Shaping an antibody against a ChsH2 OB-fold domain

The surface we set out to cover was a stretch of beta strands and the loops beside them, with methionines and aromatic side chains exposed and arginines around the edge. It belonged to a ChsH2 C-terminal OB-fold domain-containing protein from Pseudomonadota, and our binder was an antibody Fv. All the structures and binding effects here were computed, and would need confirming by experiment.

The target sequence was: MGIAYQRCGTCNSTWYFRRSFCPRCGAGAPANVEAKGEGTIEAVTTVTRAPSPEWKAYAPYTMVLVAMPEGFRMMAHAEPGVAIGDKVTAEFVAFGERSIPKFKKT

The starting design was: VH: QVQLVQSGAEVKKPGSSVKVSCKASGGTLDDSWISWVRQAPGQGLEWMGGIFAYALMLNYAQKFQGRVTITADESTSTAYMELSSLRSEDTAVYYCARWDVEDGGLPFGYWGRGTLVTVSS VL: DIQMTQSPSTLSASVGDRVTITCRASEGINISVAWYQQKPGKAPKLLIYKSSSLQSGVPSRFSGSRSGTEFTLTISSLQPDDFATYYCQQGGLNSYTFGGGTKVEIK

This is the structural model for those sequences.
Amino acid sequence: MGIAYQRCGTCNSTWYFRRSFCPRCGAGAPANVEAKGEGTIEAVTTVTRAPSPEWKAYAPYTMVLVAMPEGFRMMAHAEPGVAIGDKVTAEFVAFGERSIPKFKKT
Amino acid sequence: QVQLVQSGAEVKKPGSSVKVSCKASGGTLDDSWISWVRQAPGQGLEWMGGIFAYALMLNYAQKFQGRVTITADESTSTAYMELSSLRSEDTAVYYCARWDVEDGGLPFGYWGRGTLVTVSS
Amino acid sequence: DIQMTQSPSTLSASVGDRVTITCRASEGINISVAWYQQKPGKAPKLLIYKSSSLQSGVPSRFSGSRSGTEFTLTISSLQPDDFATYYCQQGGLNSYTFGGGTKVEIK
């Protein structure tokens, strides 16, 4: 279980959400690649009140934007206390019935 | 190119609720953080909250906690913002704004045209 | 929430002038800032992100910079299309805070 991303075989652009064509150059047949799970925090927020009753048990929680060294960005949960510029590593945690990536300080 | 199409203007009475829609035309919501920003007449911009439906992430500005509900329907590529217990000071243009993770992150690069909500007795 | 204090609130300038608009964050050094242009009746348009990166399609006369908690938008040579209101915005997910705006008017 790891973080998957796509890479364009023509222009080497990378992106996180699955696409049929490269969003930069339009080439088809992007490669599916597994990321190392490391990154740098570009944005951070803490939600102290659950947005709905089903998520009440998970508040407070931290959301981040992570710049990945593979060239893409992703949004994810993170451990409390991370700040912009922190180096982080993903682990996978249970969130309801899902397994989601959650970043922690390296 | 993705466009954000918002529902039409509304006139509401104090104490009621309004629900504004924002449809992503020419794309999906799967890869987007959708935020809601309002602007009262002659005033500045005020962020209300946002949703990243794929990862079940929701965030509300502290000022609107308890009055705002932001949802998304991925099957129709539409986000919604509902504001309850309306007051005259809620009269504003309500924008949805989209942030695509691949377009460098947090800033809102794509905006709807806005929805005027007028609250008057 | 981080507050963004934007100055000046109104600025009178002529075509060709160098225009400088400033935002000051109330706290924290681990933030980045975006700058938006808004014309009457229109949605805001992104100019600068990550404090100094120019958005695609925005003229190079626009630039952004940062010193500590102070962020600056500069228009090196004001053009007629630049008479508008400008907003800064800090870029946290729950700390998205806009400055109060700067209206750039023709002198």

Numbering runs sequentially along each chain, without an antibody numbering scheme. Binder residues carry VH or VL, and the others belong to the target.

We began with VH leucine 58 to isoleucine and VL leucine 93 to phenylalanine. The VH leucine, in CDR-H2, touched Pro51 and made a backbone hydrogen bond to Tyr61. The VL leucine, in CDR-L3, lay on Thr45, Met63, Val64 and Met75. Introducing the pair increased predicted affinity, and we kept both. The pose shifted, and VH Ile58 had no consistent contact, while VL Phe93 extended to Ala43, Val44 and Leu65. The ring probably covered more of the hydrophobic strands, although neither substitution was tested alone.

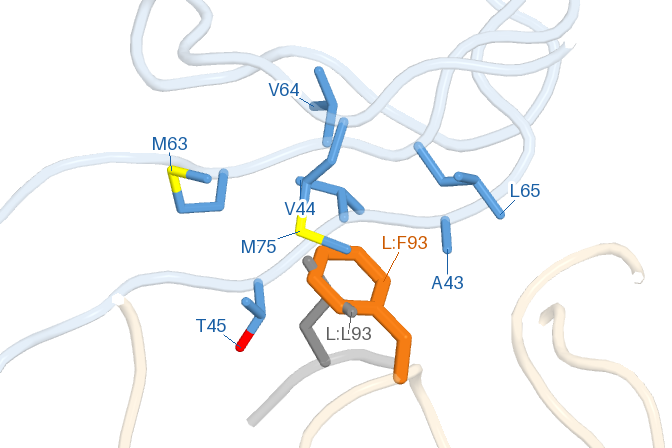
VL leucine 93 to phenylalanine near Ala43, Val44, Met63 and Leu65, with the old side chain gray, the new one orange and the target blue. The close-ups each come from a single predicted structure, whose polar contacts are dashed; the text counts only contacts that most of the models share.

The next variant combined VH methionine 57 to tryptophan, VH valine 101 to tyrosine and VL lysine 50 to histidine. The methionine rested on Val47 and Met63, and the valine, in CDR-H3, on Leu65 and Arg73. The lysine, in CDR-L2, paired with Glu42 but sat near the similarly charged Arg73. This was likely a far poorer binder than the best design so far. No reliable pose emerged, so there were no contacts to explain why.

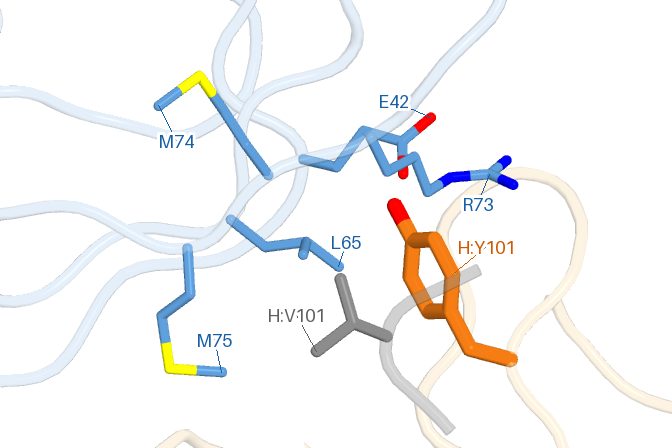
VH valine 101 to tyrosine, overlaid on the earlier pose, near Leu65, Arg73 and Met75.

Then came VH valine 101 to methionine alone, at that same spot against Leu65 and Arg73. Predicted affinity diminished. The methionine moved to Phe17, Met74 and Met75, and VL Asn94 lost its hydrogen bond to Thr45. The longer chain may have fitted only by displacing the antibody.

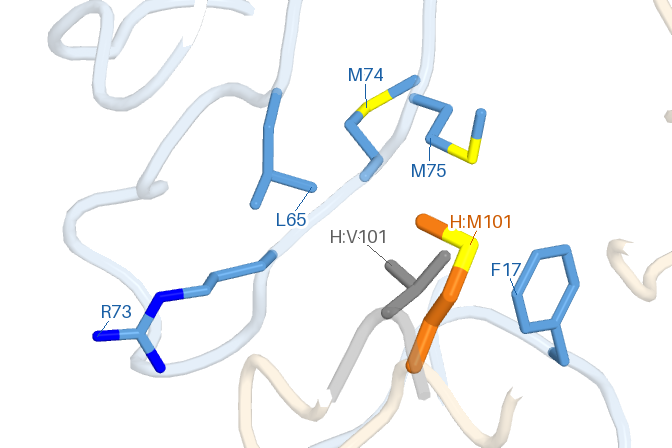
VH valine 101 to methionine among Phe17, Leu65, Arg73 and Met75.

Back in CDR-L3, we tried VL asparagine 94 to leucine. The asparagine touched Thr45 and hydrogen bonded to it. Introducing leucine greatly increased predicted affinity, and it was carried forward. It settled on Met63 and Met75, and the shifted pose brought VH Phe52 onto Phe17 and VH Tyr54 onto Tyr16. Burying the methionines was apparently worth more than an exposed hydrogen bond, which water can readily replace.

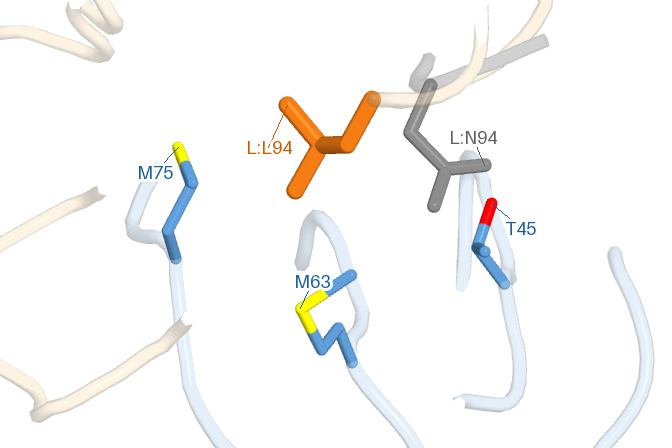
VL asparagine 94 to leucine beside Thr45, Met63 and Met75.

In CDR-H2, we paired VH alanine 55 to phenylalanine with VH methionine 57 to leucine. The alanine made a backbone hydrogen bond to His77, and the methionine now spanned Met63, Met75, Ala76 and His77. The result was likely a poorer binder. The ring took over much of the methionine's site, leaving the leucine on Val47 and Met63, and the backbone bonds to His77 and Tyr61 disappeared. The loop seemed to have slipped out of register.

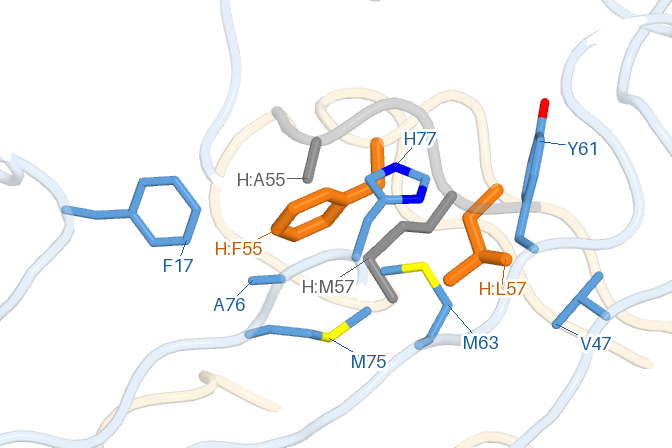
VH alanine 55 to phenylalanine and methionine 57 to leucine near Val47, Met63, Met75 and His77.

Another variant joined VH methionine 57 to leucine with VH leucine 56 to phenylalanine, whose original side chain lay against Trp55, Phe95 and Arg98. Predicted affinity was retained, and we stayed with the best design so far. VH Leu57 kept the methionine's partners, while VH Phe56 exchanged Phe95 for Ile100 and made a backbone bond to His77. Lost polar contacts to Tyr16 and Arg98 may have offset any gain.

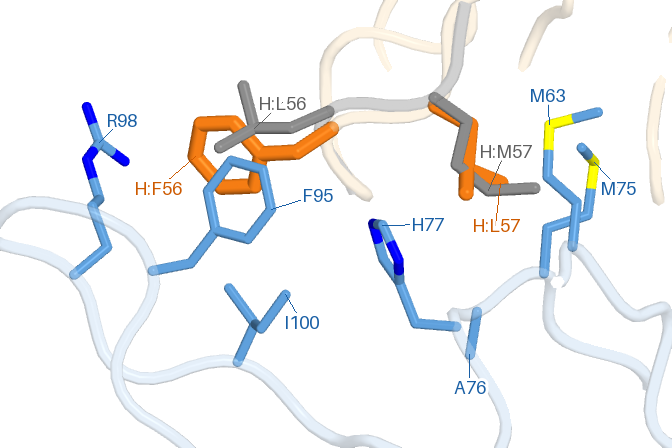
VH leucine 56 to phenylalanine and methionine 57 to leucine near Met75, His77, Phe95 and Arg98.

We also tested VH alanine 55 to phenylalanine by itself, where the only contact had been the backbone bond to His77. Introducing it left predicted affinity essentially unchanged, so it was set aside. The bond survived and the ring reached Tyr16, Phe17, Met75 and Pro101, but VH Tyr54 lost Tyr16. One aromatic had perhaps just displaced another.

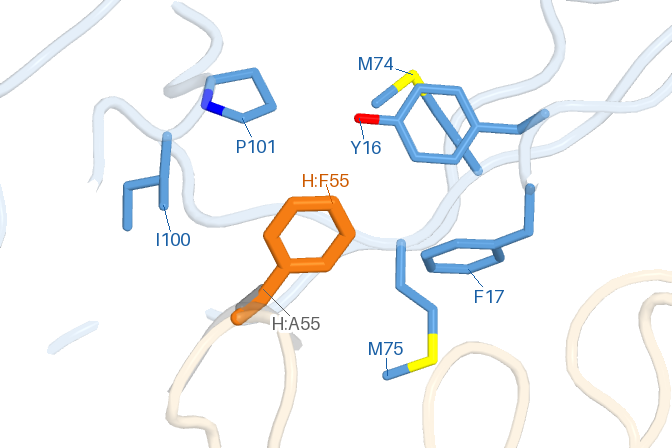
VH alanine 55 to phenylalanine among Tyr16, Phe17, Met75 and Pro101.

Next we combined VH tyrosine 54 to lysine, alanine 55 to phenylalanine and leucine 56 to phenylalanine. The tyrosine touched Phe17 and hydrogen bonded to Tyr16 and, through its backbone, to Arg98. Its neighbors held His77 and the Trp55 patch as before. This was likely a better binder, and it became the best design so far. VH Lys54 kept Phe17 and the backbone bond, VH Phe55 covered Tyr16, Met75, Ile100 and Pro101, and VH Phe56 kept the leucine's partners. Removing the tyrosine may have eased competition for Tyr16, but the credit belonged to the combination.

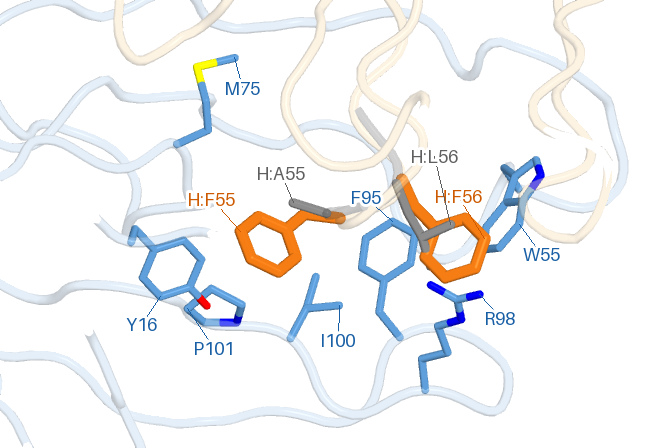
VH alanine 55 and leucine 56, each to phenylalanine, near Tyr16, Trp55, Phe95 and Ile100.

From there we tried VH lysine 54 to histidine with VL phenylalanine 93 to arginine. The lysine contacted Phe17 and Arg98, while the ring covered the strands from Ala43 across to Met75, with a backbone bond to Thr45. Predicted affinity fell sharply. The histidine preserved the lysine's contacts, but the arginine only grazed Val44, Thr45 and Ile84. Placing a charge on that hydrophobic patch was the likelier cause.

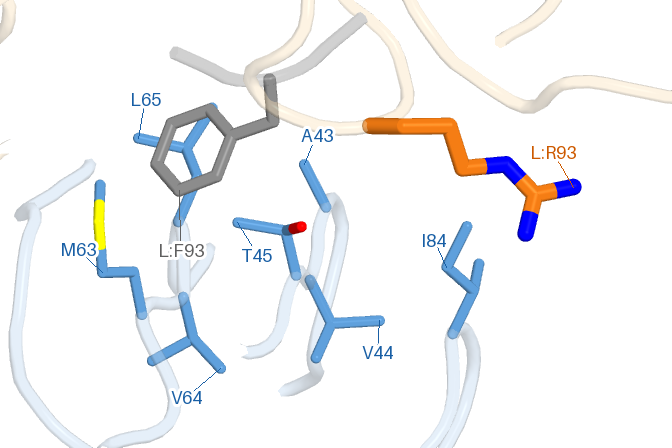
VL phenylalanine 93 to arginine near Val44, Thr45, Met63 and Ile84.

In CDR-H1, we changed VH aspartate 31 to glutamate. The aspartate touched Phe17 and formed a salt bridge with Arg19. Introducing the longer acid left predicted affinity about the same, and we kept aspartate. Both contacts persisted, suggesting that the flexible arginine could accommodate either length.

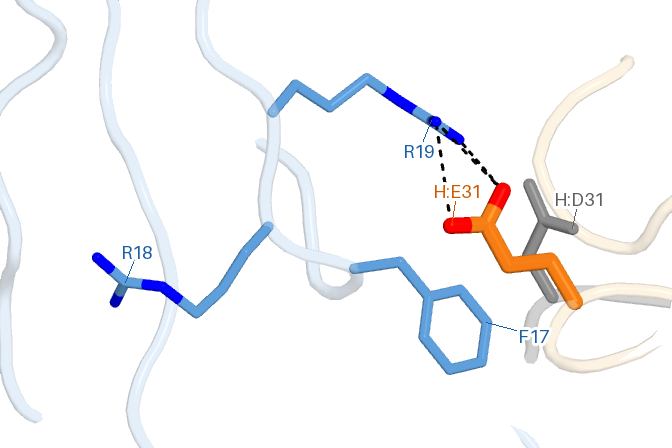
VH aspartate 31 to glutamate beside Phe17 and Arg19.

We then combined VH phenylalanine 52 to tyrosine, phenylalanine 55 to tyrosine and phenylalanine 56 to alanine. The first ring bridged Phe17 and Met75, the second lay between Tyr16 and Ile100, and the third met Trp55, Phe95 and Arg98. This was likely a poorer binder. The tyrosines largely stayed in place, with VH Tyr55 hydrogen bonding to Tyr16, but the alanine no longer reached Arg98. Lost bulk or the cost of burying hydroxyls could each have contributed.

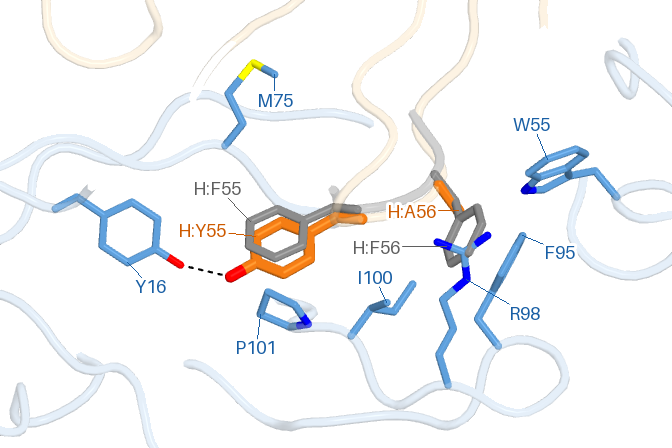
VH phenylalanine 55 to tyrosine and phenylalanine 56 to alanine near Tyr16, Trp55, Phe95 and Arg98.

VH methionine 57 to leucine returned on its own, with the methionine resting on Met63, Met75 and Ala76. Predicted affinity was greatly diminished. The leucine kept those partners and added His77, while Arg19 switched from VH Asp31 to VH Asp100, so the contacts did not readily explain the drop. Since leucine had been tolerated alongside one earlier substitution, its cost probably depended on the surrounding loop.

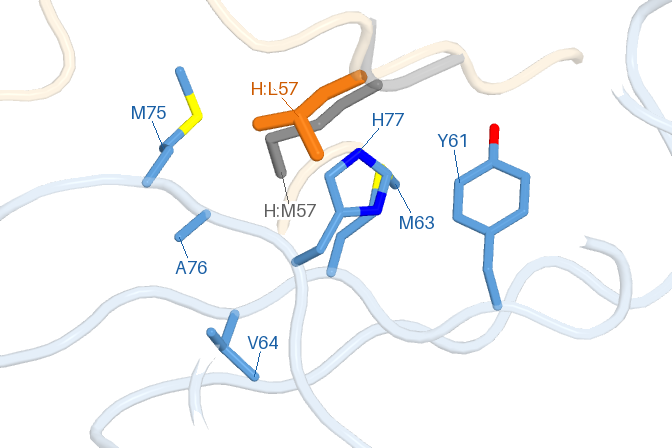
VH methionine 57 to leucine among Met63, Met75, Ala76 and His77.

Another pair was VH glycine 104 to asparagine and VL phenylalanine 93 to isoleucine. The glycine, in CDR-H3, made a backbone bond to Arg73, and the ring covered its patch around Val64 and Leu65. Introducing them decreased predicted affinity. The asparagine only brushed Arg73, and the isoleucine made no lasting contact. Being hydrophobic was perhaps not enough at VL 93 without the reach, though losing glycine's flexibility may also have mattered.

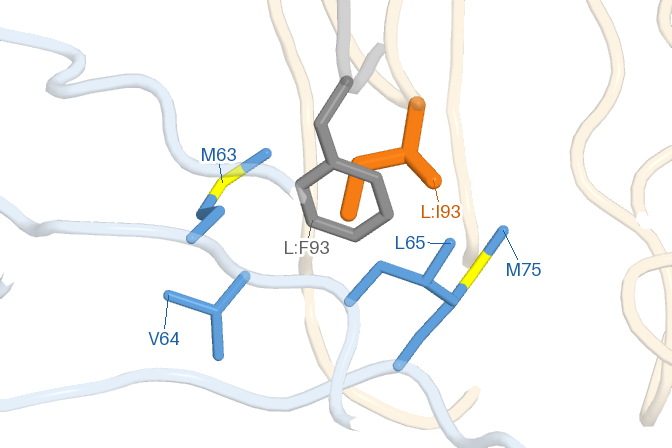
VL phenylalanine 93 to isoleucine near Met63, Val64, Leu65 and Met75, with the old binder overlaid on the new pose.

We next took VH lysine 54 to arginine, phenylalanine 56 to tyrosine and asparagine 59 to aspartate. These positions had packed against Phe17, the Trp55 patch, and Val47 with Met63, respectively. The variant was likely a far poorer binder. The tyrosine added a hydrogen bond to Arg98, but the arginine left Phe17 and the aspartate left Met63. A carboxylate beside hydrophobic strands was one plausible liability.

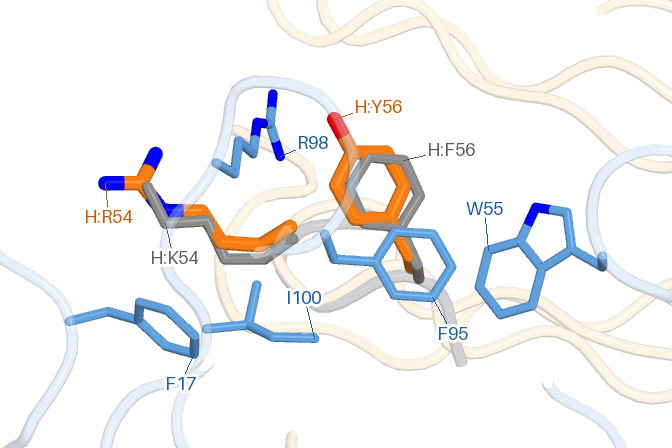
VH lysine 54 to arginine and phenylalanine 56 to tyrosine near Phe17, Trp55, Phe95 and Arg98.

Then came VH methionine 57 to isoleucine, isoleucine 58 to valine and glycine 104 to aspartate. The methionine lay on Met63, Met75 and Ala76, the isoleucine now touched Pro51 and bonded to Tyr61, and the glycine held Arg73. Predicted affinity dropped steeply. The valine kept its predecessor's contacts, but VH Ile57 lost Ala76, and the aspartate scarcely met Arg73 despite its opposite charge. Branching at VH 57 or a side chain at VH 104 may have disturbed the fit.

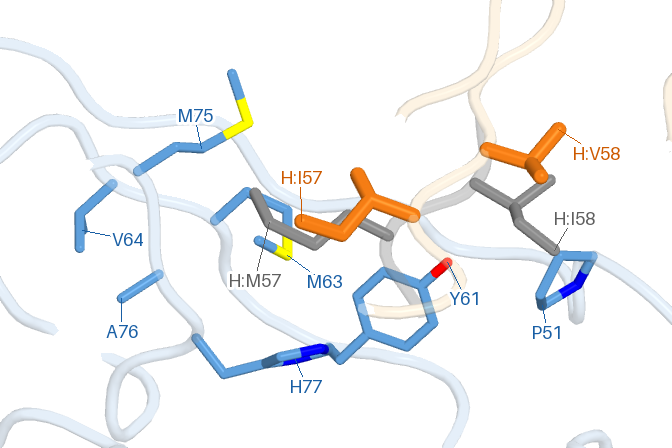
VH methionine 57 to isoleucine and isoleucine 58 to valine near Pro51, Tyr61, Met63 and Ala76.

We paired VH asparagine 59 to tryptophan with VH valine 101 to isoleucine. The asparagine sat on Val47 and Met63, and the valine by now on Met75. Introducing these greatly decreased predicted affinity. The tryptophan lay on Thr45 and Val47, the isoleucine merely skimmed Arg19, and VH Asp31 lost Phe17 and its salt bridge. The added bulk may have lifted VH away from the central methionines.

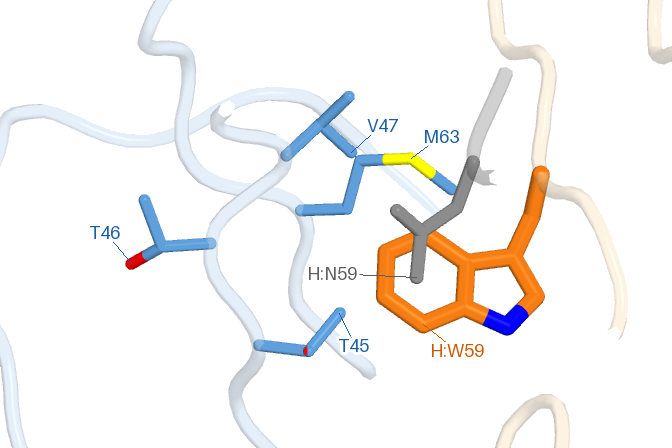
VH asparagine 59 to tryptophan beside Thr45, Val47 and Met63.

We also combined VH methionine 57 to tyrosine, isoleucine 58 to valine and glutamate 102 to leucine. The first two lay by Met75 and Pro51, and the glutamate, in CDR-H3, bonded to the Tyr16 backbone and paired with Arg19. This was likely a far poorer binder. The pose shifted, the tyrosine swung toward Thr45, Val47 and Tyr61, the valine lost its backbone bond, and the leucine hardly touched Pro23. Losing a polar anchor while rearranging CDR-H2 probably accounted for it.

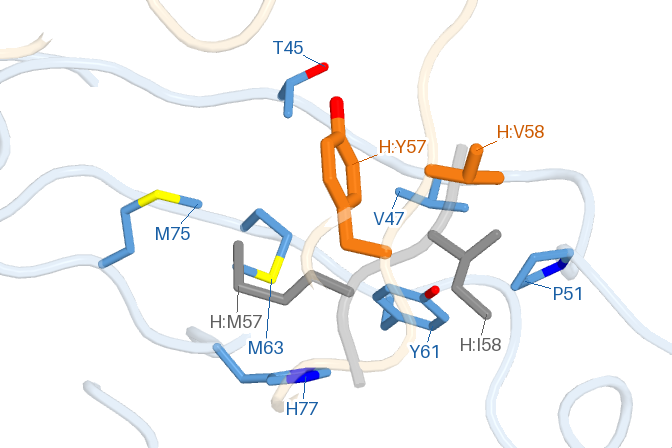
VH methionine 57 to tyrosine and isoleucine 58 to valine near Val47, Pro51, Tyr61 and Met63.

The best design overall therefore carried VH Lys54, Phe55, Phe56 and Ile58 with VL Phe93 and Leu94. It had a confidently modelled interface and was predicted to bind far better than the starting antibody.

Its sequence was: VH: QVQLVQSGAEVKKPGSSVKVSCKASGGTLDDSWISWVRQAPGQGLEWMGGIFAKFFMINYAQKFQGRVTITADESTSTAYMELSSLRSEDTAVYYCARWDVEDGGLPFGYWGRGTLVTVSS VL: DIQMTQSPSTLSASVGDRVTITCRASEGINISVAWYQQKPGKAPKLLIYKSSSLQSGVPSRFSGSRSGTEFTLTISSLQPDDFATYYCQQGGFLSYTFGGGTKVEIK

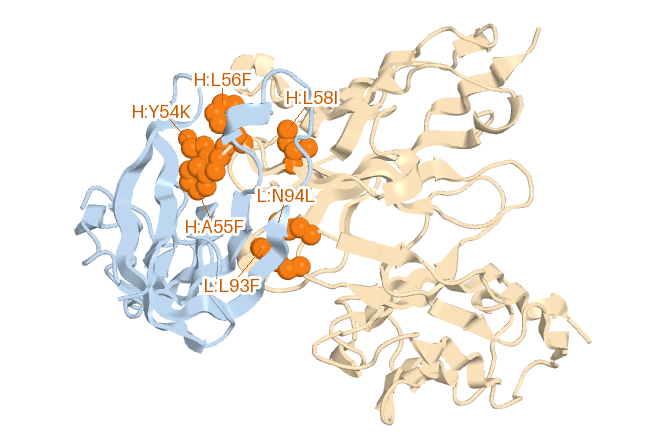
The final complex, with the target pale blue, the binder pale orange and the substituted side chains as orange spheres.

So what did this target want? The predictions favored hydrophobic cover over Met63, Met75 and the neighboring strands, from an aromatic ring at VL 93, methionine at VH 57 and, most clearly, leucine at VL 94. They favored phenylalanines at VH 55 and 56, toward Tyr16 and Trp55, when accompanied by lysine at VH 54. The best model also kept CDR-H2 backbone bonds to Tyr61, His77 and Arg98, and acids at VH 31 and 102 facing Arg19, with either acid serving at VH 31.

The predictions argued against enlarging VH Val101 or exchanging VH Met57 in the final loop. On the weaker evidence of combined substitutions, they also disfavored charge or a short branched chain at VL 93, an acid or a bulky ring at VH 59, and replacing VH Gly104.